Scientist: The target is the medium/long-chain acyl-CoA thioesterase YigI from Pseudomonadota: MTSSPALDLQKLVALNATAGLNRLAGFEVVAAGDGNAELRMQWNDDFTQYAGYLHAGMIAALLDTACGFAAATLVGGVMASHFSMNCLKPAVGRIFVAKGTTLRAGRKQIFARAELFAESEAGERSLVATGETLMVPTGA

The starting minibinder is: SAPDTPEERAEYAEIKRELTAEFNEAAAKKRAAGGDEDKLITKAATFNTLLDFMVNNPDFREDALELAQELLRQVQQ

Backbone model:
């Protein structure tokens, strides 16, 4: 009763659409499979913090979602038990790209990491944050 | 399922200190040789998270140690 079906890109797009924050923020799932997921979000002035950079809470949401979607391509539904992140550079850009990678998919726990890139108007990408999640399968 | 005693946690805390010292030395050599700073920062963040799991999460401890040692080897190459 512990096995969940792995989710492909089409199912992750559908899952993403059920999440209120993801709809509000405009998270788009652009690739998924084999323990990896990539999503993006357009710059939105409503998500800035006091200095005009992307709020750390939105950075966390992008990283956490990328990790969870990456894990879901291998094990299906998961729930985070731990999340941590590092903000490396001010997050400013036209588009934010979050790339999640599953590092270990065990029987009881799944560990994934994600990188957040800010893309400039000129198309240059800069790594602005990283995050890691430890997750548990939701079962059913 | 390994036991999770204060003595065992203290032993893994010592292993964490030793591995952290090795990682810092390897990262410093890589940086001096012109290594990619963003890659080093990213690997350091993941490495530190894994070491905390090794000390504090018995159910993930073995996997955390193995993954941390793999990252260390990558930085040492």
């Amino acid at each position: 009763m512990t096995s969940s079906p792995a989710l492909d890109l089409q199912k992750l797009v559908a899952l993403n659409a059920t999440a209120g924050l993801n709809r509000l923020a405009g998270f788009e799932v652009v690739a998924a499979g084999d323990g990896n997921a990539e999503l993006r979000m357009q710059w939105n002035d409503d998500f800035t913090q006091y200095a005009g950079y992307l709020h750390a809470g939105m950075i966390a949401a992008l990283l956490d979602t990328a990790c969870g979607f990456a894990a879901a391509t291998l094990v299906g539904g998961v729930m985070a038990s731990h999340f941590s992140m590092n903000c490396l550079k001010p997050a400013v850009g036209r588009i934010f790209v979050a790339k999640g990678t599953t590092l270990r998919a065990g029987r009881k726990q799944i560990f994934a990491r994600a990188e957040l890139f800010a893309e400039s108007e000129a198309g240059e990408r800069s790594l602005v944050a990283t995050g890691e999640t430890l997750m548990v399968p939701t079962g059913a | 399922s390994a036991p999770d005693t204060p003595e065992e946690r203290a032993e893994y805390a010592e292993i964490k200190r030793e591995l952290t010292a090795e990682f810092n030395e390897a990262a410093a050599k890589k940086r001096a040789a012109g290594g990619d700073e963003d890659k080093l920062i990213t690997k350091a963040a993941t490495f530190n998270t894994l070491l905390d799991f090794m000390v504090n999460n018995p159910d993930f401890r073995e996997d955390a140690l193995e993954l941390a040692q793999e990252l260390l080897r990558q930085v040492q190459q």

Colleague: All the structures and effects here come from computation, not experiment.

Scientist: Binder Asp38 forms a salt bridge with target Lys89, and Ile41 grazes target Leu88. Is D38T/I41L a neutral change for binding?

Colleague: Yes, it's predicted to be neutral, so the parent sequence, our best so far, stays. Thr38 only brushes target Leu88 and Leu127, and Leu41 makes no lasting contact. The salt bridge seems dispensable.

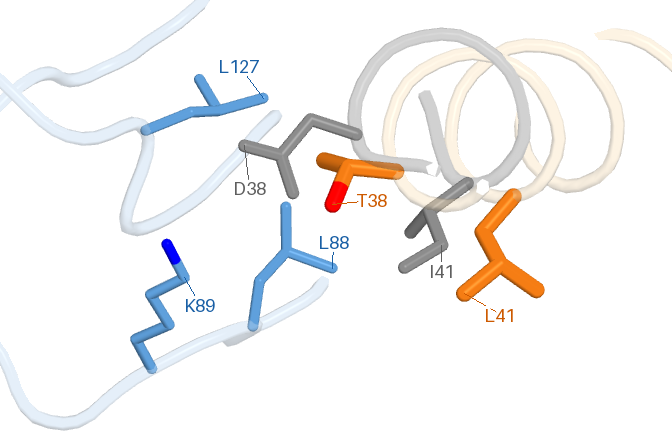
D38T/I41L near target Leu88, Lys89 and Leu127, with old side chains gray, new ones orange and target residues blue. Throughout, dashed lines are the polar contacts of just the one model drawn; a bond that most other predictions lack is treated as absent in the text.

Scientist: Binder Thr46 rests against target Phe111 and Glu132 and hydrogen-bonds to Arg113 and Glu132. Does T46S improve or worsen binding?

Colleague: It worsens predicted binding, and the binder can't be placed reliably. Serine keeps the hydroxyl, so the missing methyl may matter in this sequence.

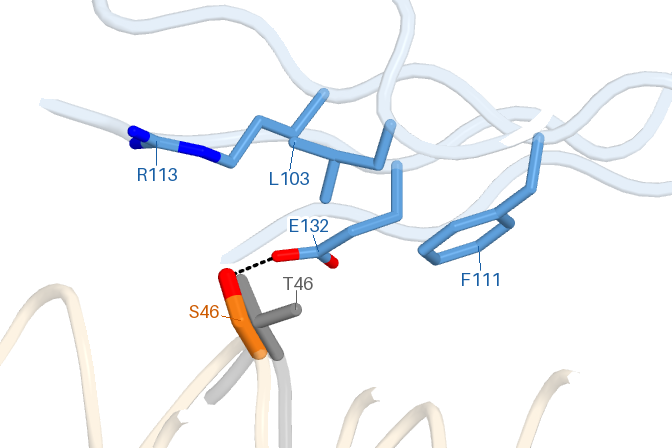
T46S with target Phe111, Arg113 and Glu132.

Scientist: Phe60, in a binder loop, lies against target Gln109, Phe111 and Leu134. How does F60L affect recognition?

Colleague: Predicted recognition suffers badly, with no dependable pose. Leucine is hydrophobic too, but probably can't cover this patch as a flat ring does.

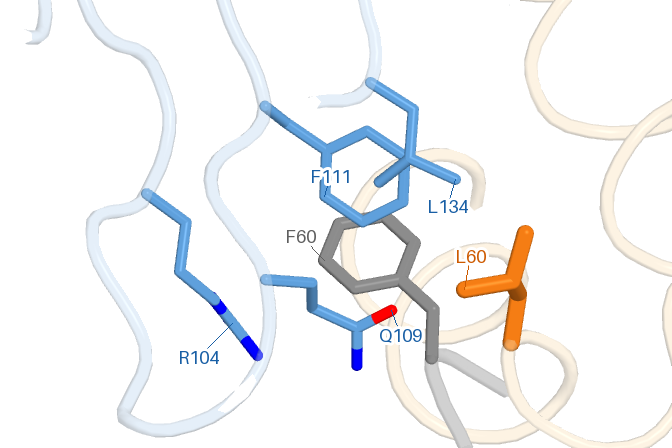
F60L with target Gln109, Phe111 and Leu134.

Scientist: D38L/L67Q replaces the binder's partner for Lys89 and a third-helix leucine that leans on target Arg104. Is it likely to be harmful?

Colleague: Yes, it's predicted to be very harmful, and the binder's placement becomes uncertain. Glutamine may be too polar for position 67, but the two swaps can't be separated.

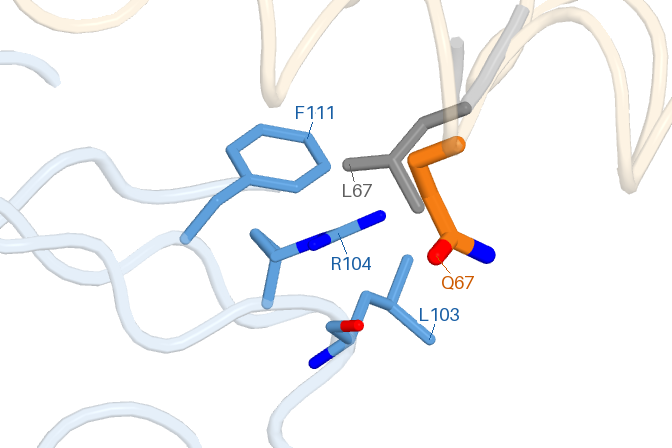
L67Q with target Leu103, Arg104 and Phe111.

Scientist: Binder Asp63 touches target Arg104 and forms a salt bridge with it. Should D63N be avoided?

Colleague: Yes, predicted binding drops. Asn63 still touches the arginine and hydrogen-bonds to it. Since the shape hardly changes, the lost charge is the likely cause.

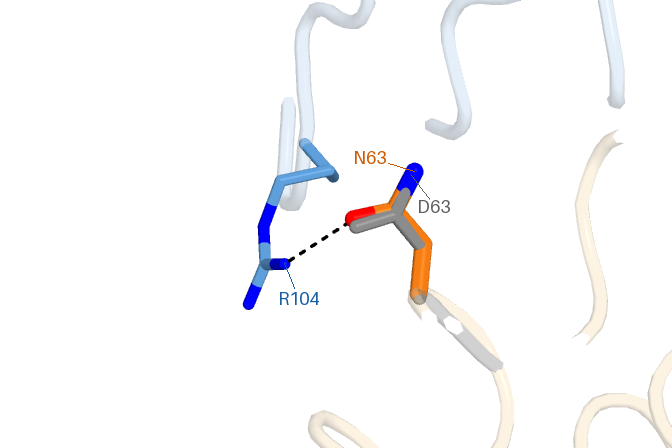
D63N with target Arg104.

Scientist: D38G/L50Q removes the Lys89 bridge and replaces a second-helix leucine that sits against target Phe111. Is this a better binder than the parent sequence?

Colleague: No, it's predicted to be much poorer, with no trustworthy pose. Glycine can loosen a helix, and glutamine puts a polar group beside an aromatic ring. Either could contribute.

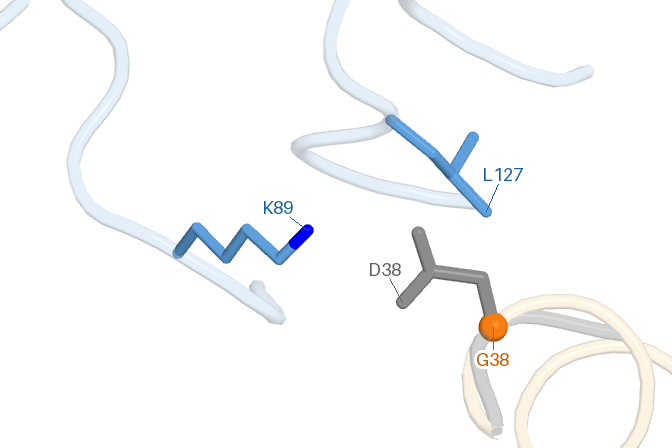
D38G with target Lys89 and Leu127, the variant laid onto the earlier design's pose.

Scientist: Is L67F, on its own, neutral? That's the binder leucine against target Arg104.

Colleague: No, it's strongly detrimental in the predictions, which give no reliable arrangement. A rigid ring may not fit where leucine does, so hydrophobicity alone seems insufficient.

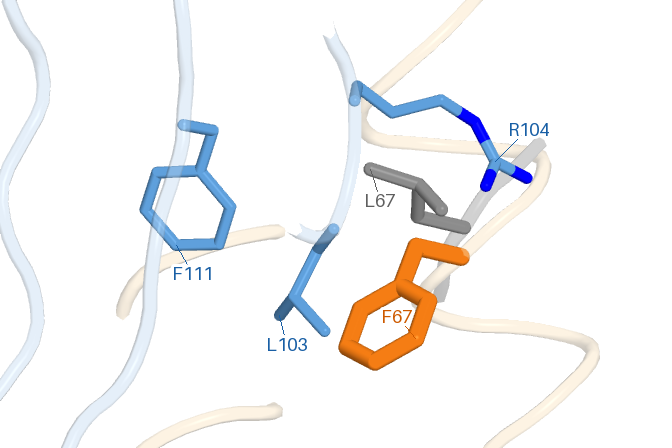
L67F with target Leu103, Arg104 and Phe111.

Scientist: Binder Thr42 contacts target Thr130, and Thr46 has its hydrogen bonds to Arg113 and Glu132. Does T42Y/T46F help or hurt?

Colleague: It hurts predicted binding, and the pose is uncertain. Two large rings may crowd the target's strands, and phenylalanine has no hydroxyl to offer.

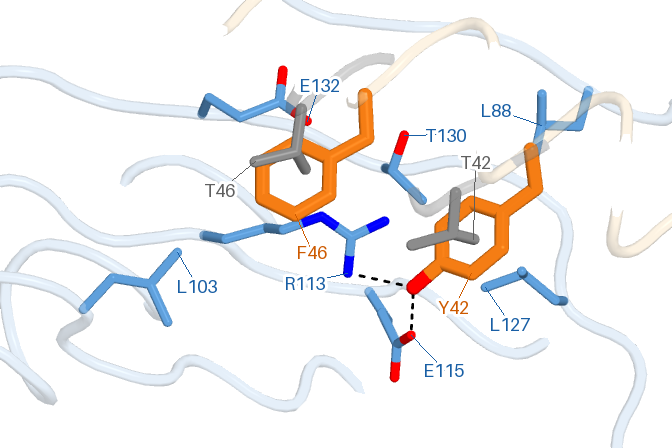
T42Y/T46F with target Arg113, Glu115, Thr130 and Glu132.

Scientist: Phe53, on the binder's second helix, meets target His82, Phe111 and Leu134. What does F53L do to recognition?

Colleague: Predicted recognition improves greatly, and this becomes the parent sequence. Leu53 keeps His82 and Phe111 but leaves Leu134. Binder Thr42 gains contact with target Arg113 and Glu115, hydrogen-bonding to the latter. Asp38 loses its salt bridge, and Asp63 lies less snugly against Arg104. Perhaps the smaller side chain lets the helix settle better on the strands.

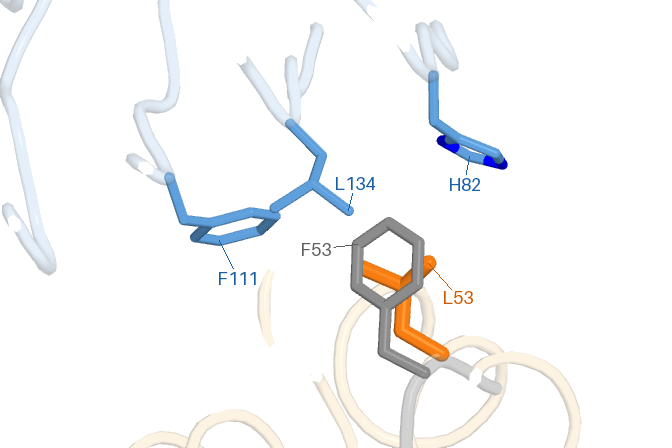
F53L with target His82, Phe111 and Leu134.

Scientist: Binder Ala45 only skims target Asn86, Thr130 and Glu132, and loop residue Asn57 skims Gln109 and Leu134. Is A45G/N57W likely to do harm?

Colleague: No, it's predicted to be beneficial, and both swaps join the parent sequence. Gly45 remains marginal, while Trp57 lies against target Ser81, His82 and Leu134. The broad ring plausibly covers surface that asparagine left exposed, though neither swap is assessed alone.

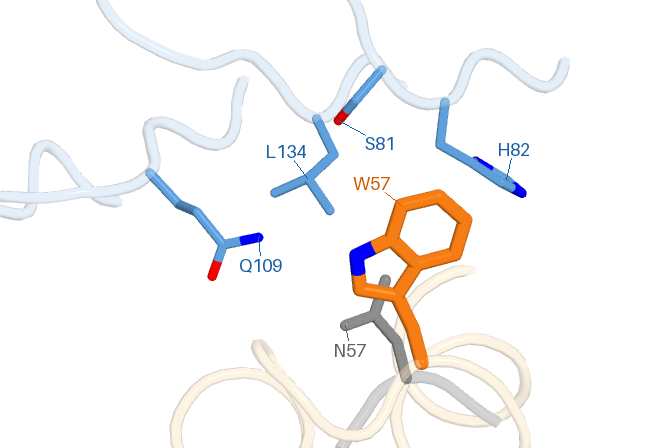
N57W with target Ser81, His82, Gln109 and Leu134.

Scientist: L50Y/W57I changes that tryptophan and the binder leucine on target Phe111. Should it be avoided?

Colleague: Yes, predicted binding drops sharply. Tyr50 still meets Phe111, but Ile57 only grazes target Gln109 and Leu134. Contacts increase along the binder's third helix and thin out at positions 38, 41 and 42. Losing the large ring, accommodating tyrosine, or both may shift the fit.

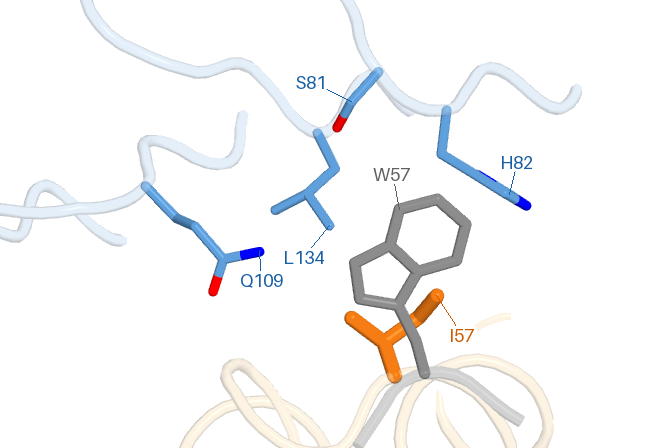
W57I with target Ser81, His82, Gln109 and Leu134.

Scientist: Binder Thr46 now touches target Phe111 and Glu132, hydrogen-bonding only to Glu132. Does T46S beat the present parent sequence?

Colleague: No, they're predicted to be on par, so threonine stays. Ser46 keeps the hydrogen bonds but loses the packing, while binder Ile41 gains target Leu127 and Leu67 gains Phe111. This swap hurt earlier, so the methyl's value seems to depend on the rest of the interface.

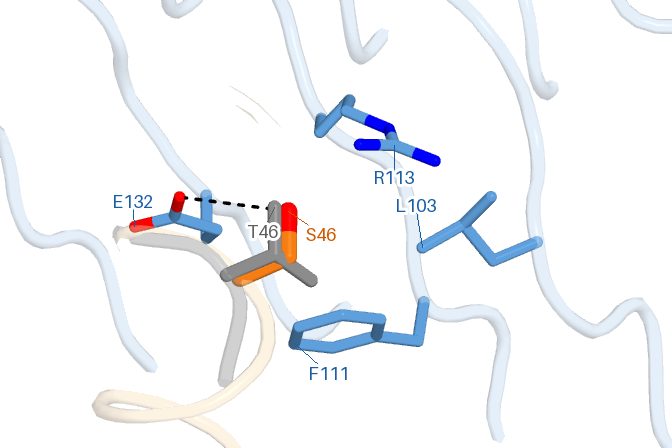
T46S with target Leu103, Phe111, Arg113 and Glu132.

Scientist: Binder Phe60 still covers target Gln109, Phe111 and Leu134. Is F60Y neutral?

Colleague: No, it's predicted to be severely detrimental, leaving no credible pose. The added hydroxyl may lack room or a partner. Together with the leucine result, this suggests a close fit for phenylalanine.

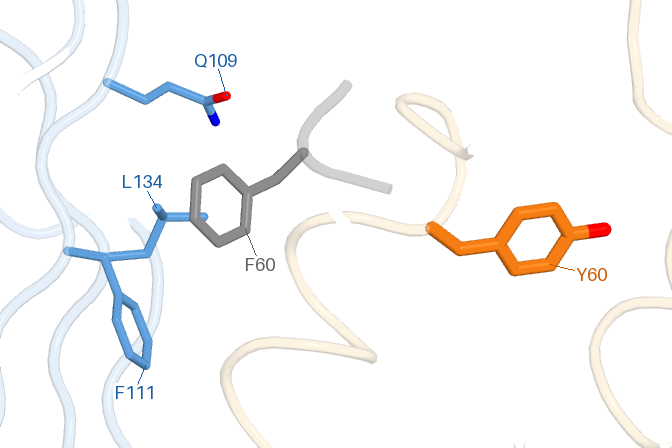
F60Y with target Gln109, Phe111 and Leu134, the variant laid onto the earlier design's pose.

Scientist: Leu71, in the binder's third helix, has no consistent target contact. Does L71A improve or worsen binding?

Colleague: Neither; it looks neutral in the predictions, and the parent sequence stays. Alanine makes no lasting contact either, which probably explains the indifference.

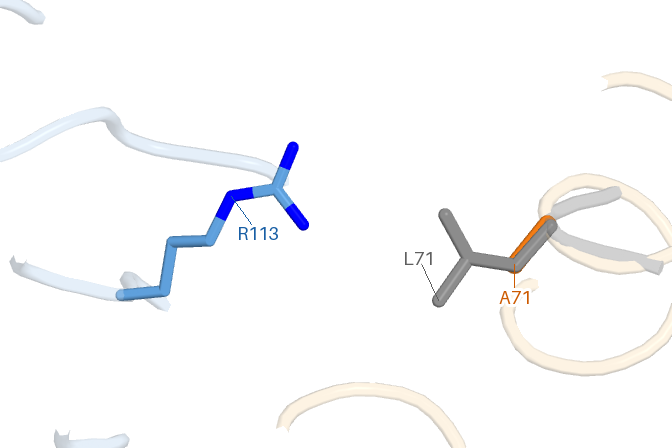
L71A with target Arg113.

Scientist: Binder Asp38 now rests on target Leu127. How does D38G alone affect recognition?

Colleague: Predicted recognition suffers. Gly38 scarcely reaches Leu127. Threonine was tolerated in an earlier double swap, so the cost probably reflects lost side-chain bulk or a floppier helix more than lost charge.

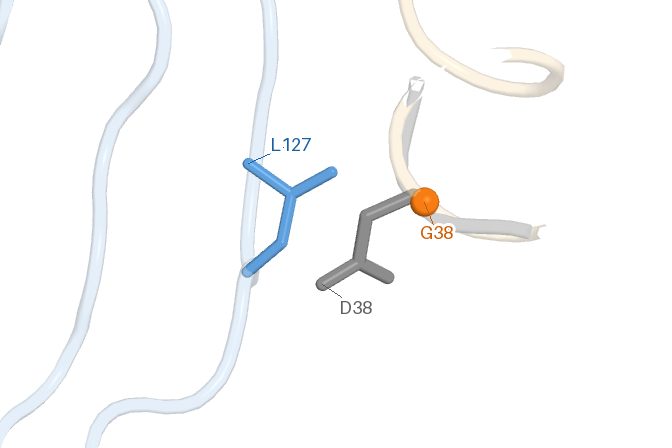
D38G with target Leu127.

Scientist: Binder Thr42 contacts target Arg113, Glu115 and Thr130, hydrogen-bonding to Glu115, while Thr46 contacts Phe111 and bonds to Glu132. Is T42E/T46H likely to be harmful?

Colleague: Yes, the predicted harm is large. Glu42 forms a salt bridge with Arg113 but sits near the like charge of Glu115. His46 touches Arg113 and Glu132 without the old hydrogen bonds, and binder Thr49 loses Phe111. Repulsion and lost bonds plausibly outweigh the new bridge, though the blame can't be divided.

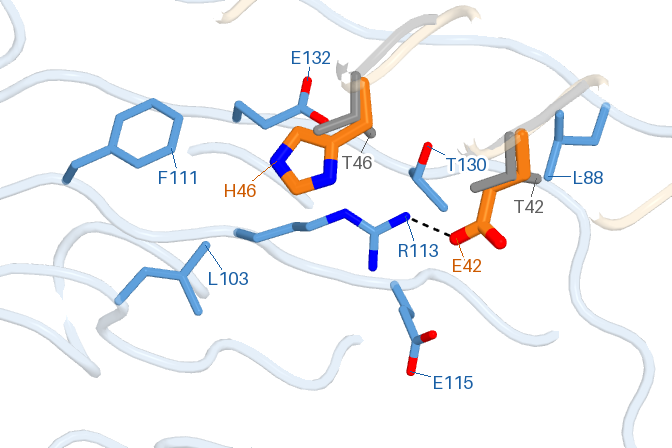
T42E/T46H with target Arg113, Glu115 and Glu132, the old binder laid onto the new pose.

Scientist: Which design is best overall?

Colleague: The one carrying A45G/F53L/N57W, which has a confidently modelled interface and is predicted to bind far better than the start: SAPDTPEERAEYAEIKRELTAEFNEAAAKKRAAGGDEDKLITKAGTFNTLLDLMVNWPDFREDALELAQELLRQVQQ

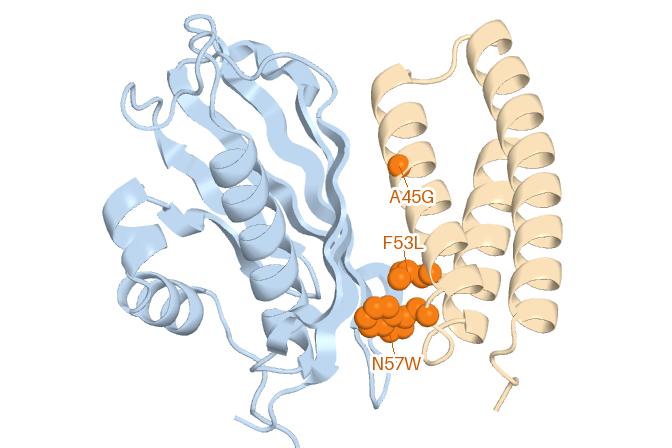
The final complex, with the target pale blue, the binder pale orange and side chains that differ from the start as orange spheres.

Scientist: So what does this target want from a binder?

Colleague: The predictions favor close-fitting hydrophobic cover over target His82, Phe111 and Leu134. That means phenylalanine at binder position 60, leucine rather than phenylalanine at 53, and probably leucine at 50 and tryptophan at 57.

Beside that patch, they favor small hydroxyl-bearing residues. Binder Thr42 hydrogen-bonds to target Glu115, Thr46 to Glu132, and Thr49 to Ser84 and Glu132. Serine can serve at 46, depending on the surrounding sequence.

Target Arg104 is best met by a negative charge at binder position 63, accompanied by Glu66's salt bridge and leucine at 67. Binder Leu71 and the bridge to target Lys89 appear expendable.

The predictions argue against glycine at binder position 38, leucine or tyrosine at 60, asparagine at 63, phenylalanine at 67, and larger residues at 42 and 46 together.